The target is a DUF4180 domain-containing protein from Pandoraea.

Target sequence: MPQALNPRDEIIAIDNVPLLVWNAPANAIAREADVNELLAAAWENDVTWVAVHTDVLHDDFYRLETGLAGAMLQKLVNYGVKLAVIGDITPWLARSEAFSAFVREANRGRTTAFTTTLEALKRHATKNL

Starting binder sequence: MSPKMKEKLYLAQLIFFLSPEYNDEEAREAFESAKGFVKLPPEETEEFKREFYKWVKEYRASQ

Every structure and binding outcome described here is a computational prediction, not a measurement.

The first step is E7K, in helix 1 of the binder. E7 hydrogen-bonds to target S96 and rests against A98, but it also sits near the like charge of target E65. With lysine, computed binding goes down, and the starting sequence remains the working design. The variant cannot be placed on the target with confidence, so its contacts are unknown. Possibly the glutamate's bond to S96 is worth more than relief from the repulsion.

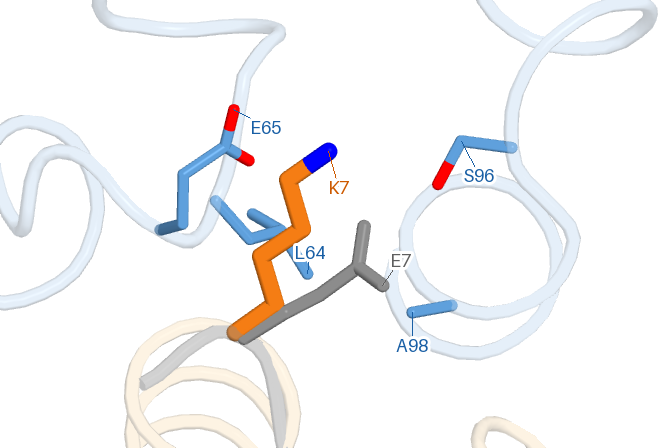
E7K is laid onto the earlier design's pose, with the old side chain gray, the new one orange, and target L64, E65, S96 and A98 blue. Only one of the repeated predictions is pictured each time, with dashes for its possible hydrogen bonds; the text goes by what most predictions agree on, which may be fewer bonds.

E7G+L14F changes the same glutamate along with binder L14, which lies among target L64, A69, G70, L73 and F102. Computed binding goes down sharply, and the pair is dropped. No reliable pose emerges. Glycine could loosen the helix and would forfeit the side-chain bond to S96, while phenylalanine could crowd the leucine's site, but this step cannot separate those effects.

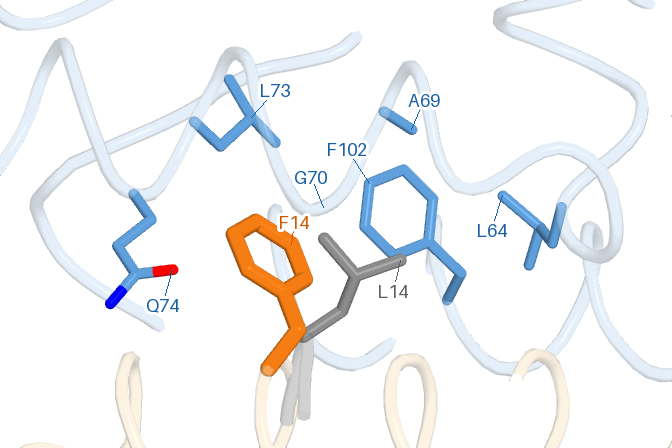
L14F is shown with target L64, A69, G70, L73, Q74 and F102.

Further along helix 1, F17Y adds a hydroxyl to a ring that leans on target Q74. Computed binding holds steady, so the working design keeps F17. The tyrosine hydrogen-bonds to Q74 and also touches target G70. The new bond may only repay the cost of taking those polar groups away from water.

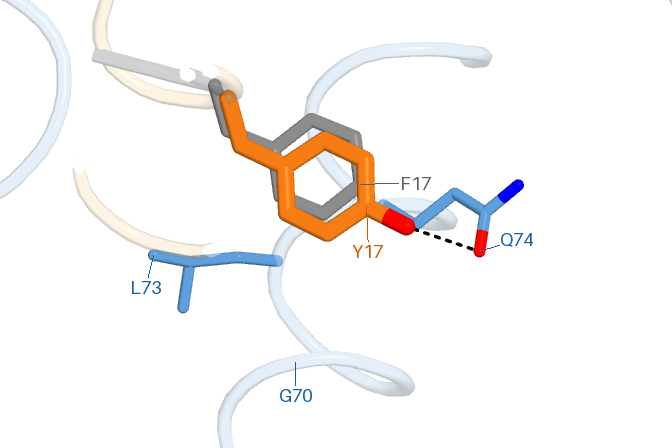
F17Y is shown beside target G70, L73 and Q74.

Next door, binder L18 meets target F102, E105 and A106, and L18M gives it a longer, unbranched side chain. There is no real change in computed binding, and leucine stays. Methionine reaches the same residues, which suggests that this patch accepts either shape of medium-sized hydrophobic group.

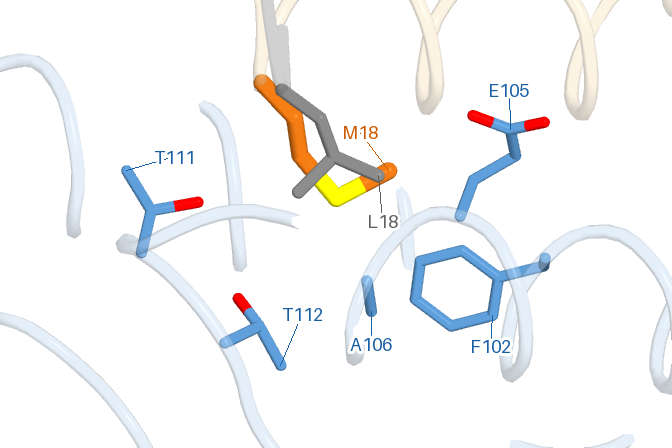
L18M appears with target F102, E105, A106, T111 and T112.

F37W enlarges a ring in the binder's helix 2 that rests on target A101. This leaves computed binding about where it was, and the mutation is not kept. Tryptophan holds on to A101 and extends to target R104, but the extra reach apparently brings no net benefit.

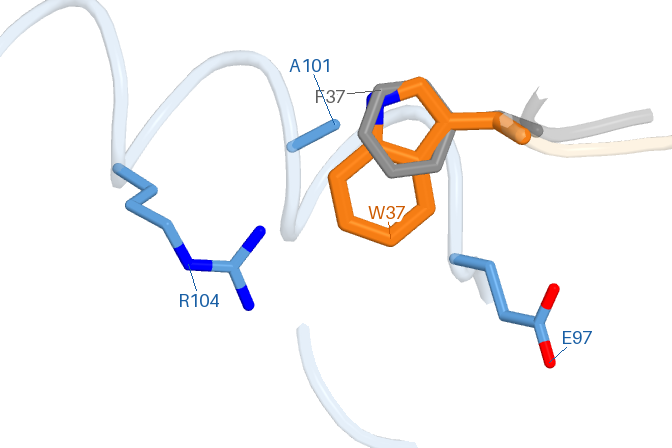
F37W is drawn against target E97, A101 and R104.

E7R+F37L puts a positive charge in place of the glutamate that bonds to target S96, and a leucine in place of the ring on target A101. Computed binding goes down, and neither mutation is carried forward. The pose is too uncertain to read contacts from. The resemblance to E7K makes the arginine the likelier cause, though the leucine's share is not isolated.

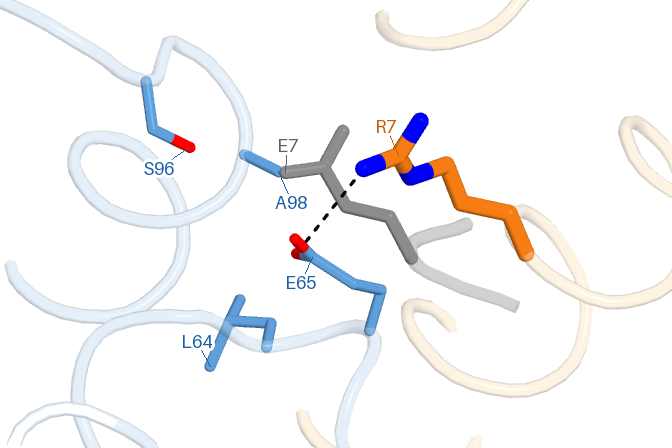
E7R is shown near target L64, E65, S96 and A98.

F37M, on its own, trades the ring on target A101 for a flexible, sulfur-containing chain. Computed binding is essentially unchanged, and so the working design stays as it is. Methionine still touches A101, and it seems that nothing here depends on an aromatic side chain.

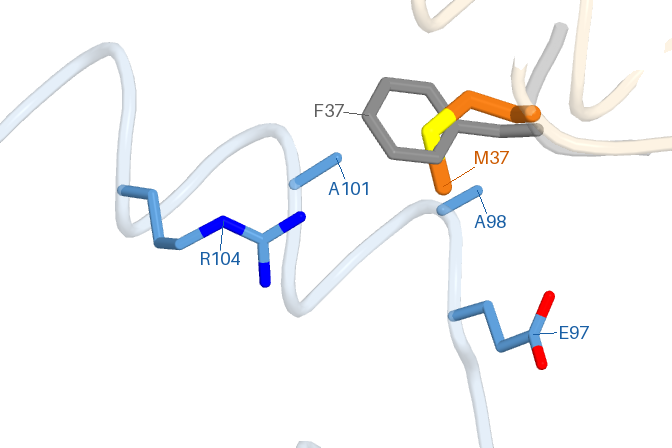
F37M appears beside target E97, A98, A101 and R104.

L11I+Q63S alters two very different places. Binder L11, in helix 1, nestles against target L64, A98, A101 and F102, whereas the binder's C-terminal Q63 only grazes target N78. Together the mutations send computed binding down, and both are set aside. The prediction settles on no dependable arrangement. Isoleucine branches next to the backbone and may fit the leucine's site poorly, but a contribution from the serine cannot be excluded.

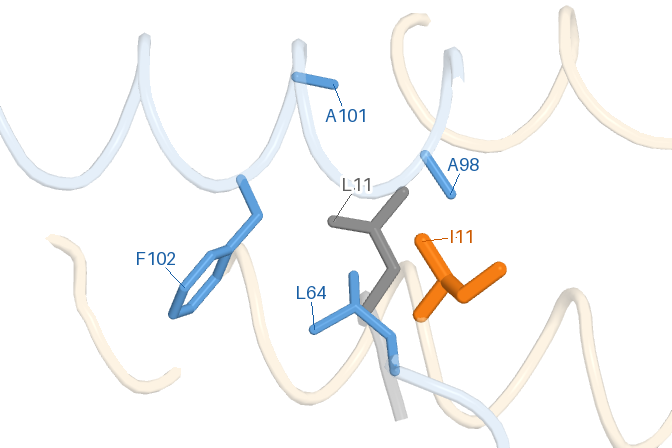
L11I is shown among target L64, A98, A101 and F102.

F17L replaces the ring lying on target Q74 with a smaller aliphatic group. Computed binding goes up by a large margin, and this variant becomes the working design. L17 keeps the contact with Q74 and adds target L73, which also lines the site around binder L14. Leucine probably tucks into that hydrophobic surface in a way the flat rings of phenylalanine and tyrosine cannot.

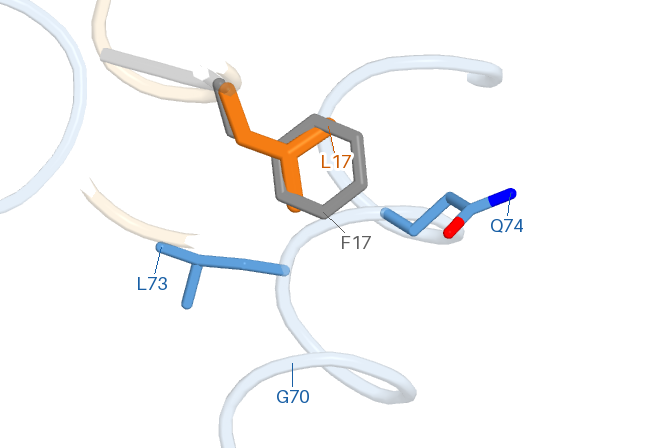
F17L is drawn with target G70, L73 and Q74.

On this background, L11V shortens the side chain that sits against target L64, A98, A101 and F102. Computed binding goes down steeply, so L11 is retained. Valine still meets L64 and A98 but falls short of A101 and F102, and binder Y10 loses its contacts with target L64 and T66. The likely cost is an underfilled hydrophobic site, with a disturbance that spreads to the neighbouring residue.

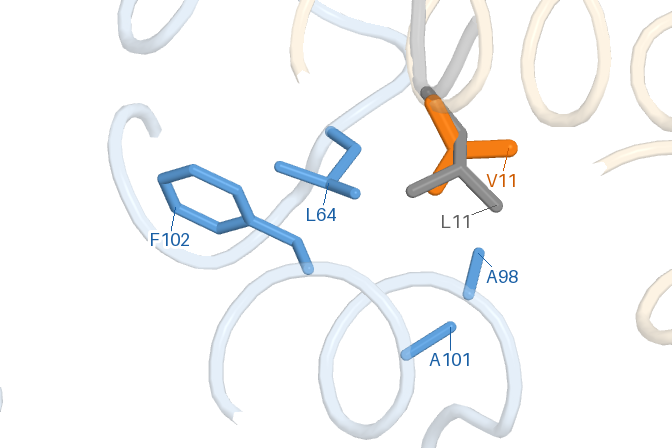
L11V appears with target L64, A98, A101 and F102.

L14A cuts back to a methyl group the leucine surrounded by target L64, A69, G70, L73 and F102. The mutation takes computed binding far down and is discarded. Of those partners, alanine touches only F102. The small target residues A69 and G70 leave room for an incoming side chain, and alanine presumably leaves that room empty.

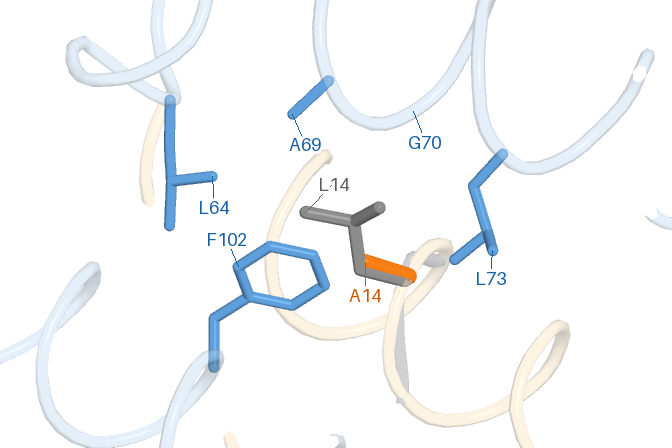
L14A is shown amid target L64, A69, G70, L73 and F102.

Back in helix 2, F37T puts a small polar residue where the ring now contacts target E97 and A101. Computed binding goes up, and T37 joins L17 in the working design. The threonine only brushes E97, A98 and A101, so new contacts do not explain the gain. Less bulk here may let the binder seat better, which would fit the neutral results with the larger tryptophan and methionine, although those were tried before F17L.

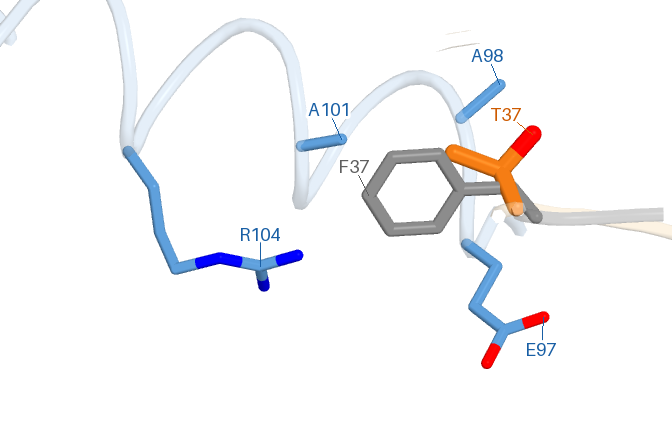
F37T is drawn near target E97, A98, A101 and R104.

L17V shortens the leucine that contacts target L73 and Q74. With valine, computed binding goes down, and L17 stays. V17 touches Q74 and V77 but no longer L73. Binder L18 also loses its contact with target E105, and binder Y59 its hydrogen bond to target N78. Of the residues tried at position 17, only leucine lies against L73, which supports the idea that this contact matters.

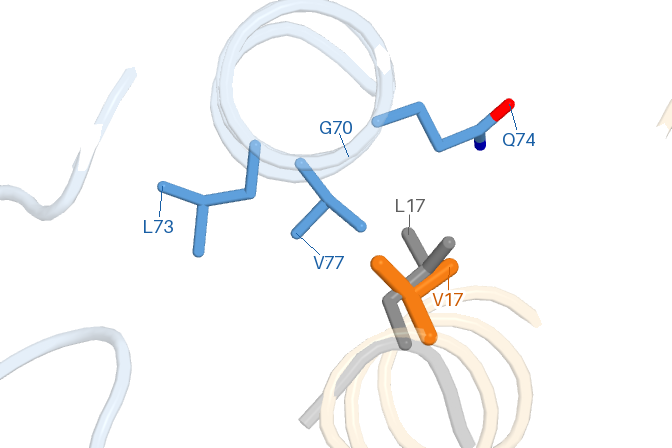
L17V appears alongside target G70, L73, Q74 and V77.

S33K+Y59F spans binder helices 2 and 3. S33 scarcely reaches target E105, while Y59 lies on target Q74 and hydrogen-bonds to N78. The pair moves computed binding up, and both mutations enter the working design. K33 lies along E105 and forms a salt bridge with it, despite the nearby positive charge of target R108. F59 keeps Q74 without the bond to N78, and binder Y22, in a loop, gains a contact with target V77. The salt bridge is a plausible source of the gain, but neither mutation is tested alone.

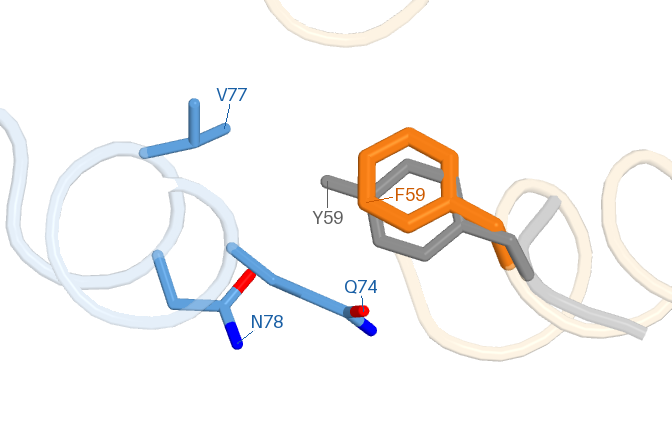
Y59F is shown with target Q74, V77 and N78.

At the binder's C-terminus, Q63 now hydrogen-bonds to target N78, and Q63T substitutes a shorter polar residue. Computed binding stays level, and the glutamine is kept. Threonine makes only glancing contact with N78. A hydrogen bond at a chain end, where mobility is usually high and water competes, is probably worth little.

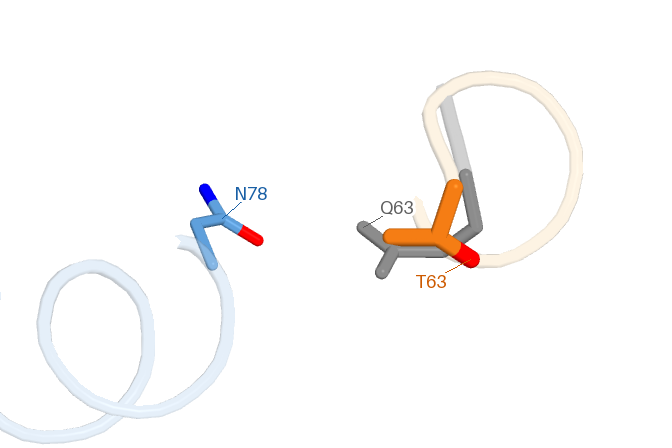
Q63T is drawn next to target N78.

L14P places proline within helix 1, where leucine meets target L64, A69, G70, L73 and F102. Computed binding goes down a long way, and the working design keeps L14. Proline retains only G70 and F102. Binder L17 picks up target G70, but binder K6 and E7 no longer rest against target E65. As with alanine, the site is probably underfilled, and proline, lacking a backbone amide hydrogen, may also distort the helix.

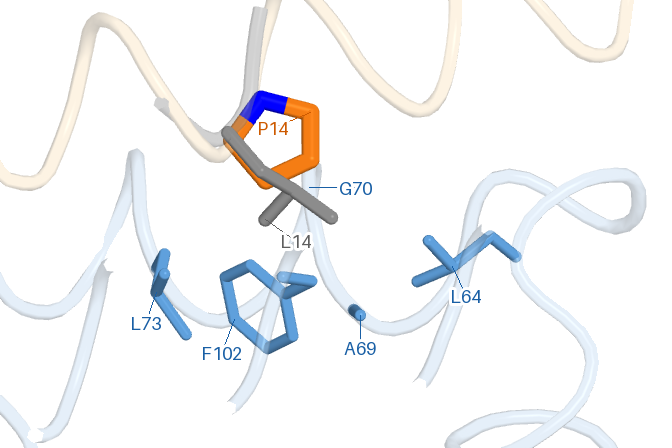
L14P appears among target L64, A69, G70, L73 and F102.

I15V removes a methyl group from a helix 1 residue that leans on target E105. The effect on computed binding is negligible, and I15 remains. Valine still reaches E105, while binder T37 settles against target E97. The extra carbon of isoleucine seems dispensable against this polar partner.

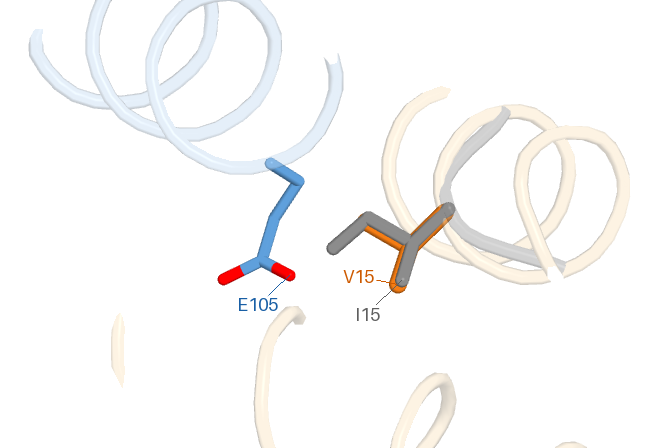
I15V is shown beside target E105.

L11W brings a large indole ring into the site formed by target L64, A98, A101 and F102. It drives computed binding down sharply and is not adopted. Tryptophan contacts L64, A101 and F102 but loses A98. Elsewhere, binder W55 comes to touch target Q74, and binder K33 no longer lies along target E105. These distant changes suggest that the ring is too big for the site and shifts the binder.

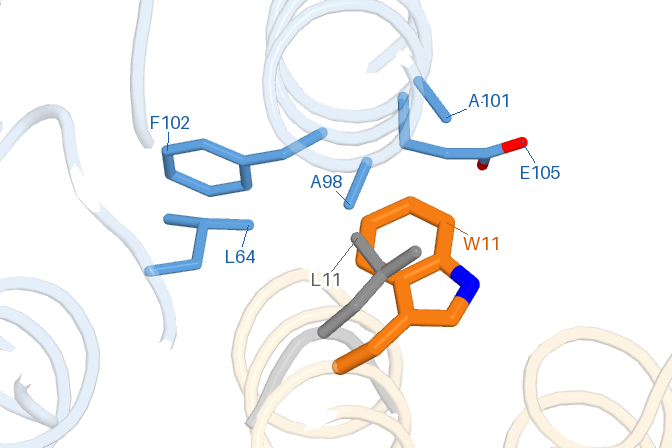
L11W is drawn with target L64, A98, A101, F102 and E105.

Y10A removes a helix 1 ring that lies across target E65, T66 and G67. Computed binding hardly moves, and the working design keeps Y10. Alanine touches target L64 instead, and binder T37 gains contact with target E97. For all its size, the tyrosine appears to add little, perhaps because it covers a largely polar surface.

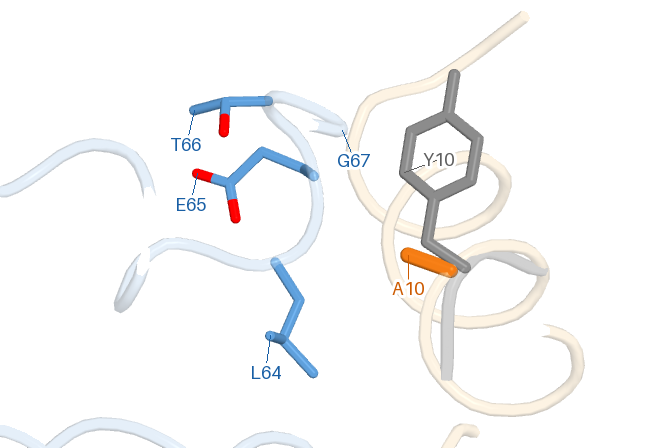
Y10A appears with target L64, E65, T66 and G67.

The best design overall is F17L+S33K+F37T+Y59F. Its computed binding is far above that of the starting sequence, and its interface is predicted with confidence.

Final binder sequence: MSPKMKEKLYLAQLIFLLSPEYNDEEAREAFEKAKGTVKLPPEETEEFKREFYKWVKEFRASQ

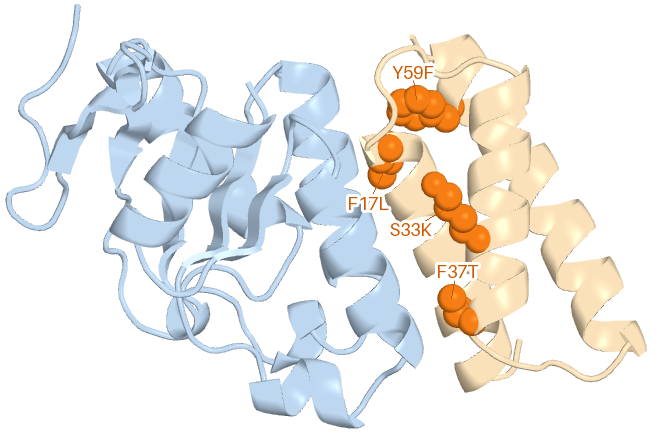
The whole final complex is shown with the target pale blue, the binder pale orange, and the side chains that differ from the start as orange spheres.

What the predictions favor against this target is a stripe of leucines along binder helix 1, matched in size to the hydrophobic surface around target L64, L73 and F102. Binder L11, L14 and L17 appear to carry the interface. Position 11 does best with leucine, spanning target L64, A98, A101 and F102, and both the shorter valine and the bulkier tryptophan are very costly. Position 14 likewise needs the reach of leucine, with alanine and proline to be avoided. Isoleucine at 11 and phenylalanine at 14 are also suspect, though each is seen only alongside another mutation. At position 17, leucine reaches target L73 and is preferred to an aromatic ring or valine.

Around that stripe, the predictions favor keeping binder E7, with its hydrogen bond to target S96, over a positive residue facing target E65. They prefer a small threonine to a bulky hydrophobic residue at binder position 37, and they favor K33 and F59 as a pair, with the lysine bridging to target E105 and the ring resting on target Q74. Other binder positions are more forgiving: alanine at 10, valine at 15, methionine at 18 and threonine at 63 each leave computed binding about the same. An added hydrogen bond or a broader contact at the margins seems to count for much less than a close fit of the central leucines.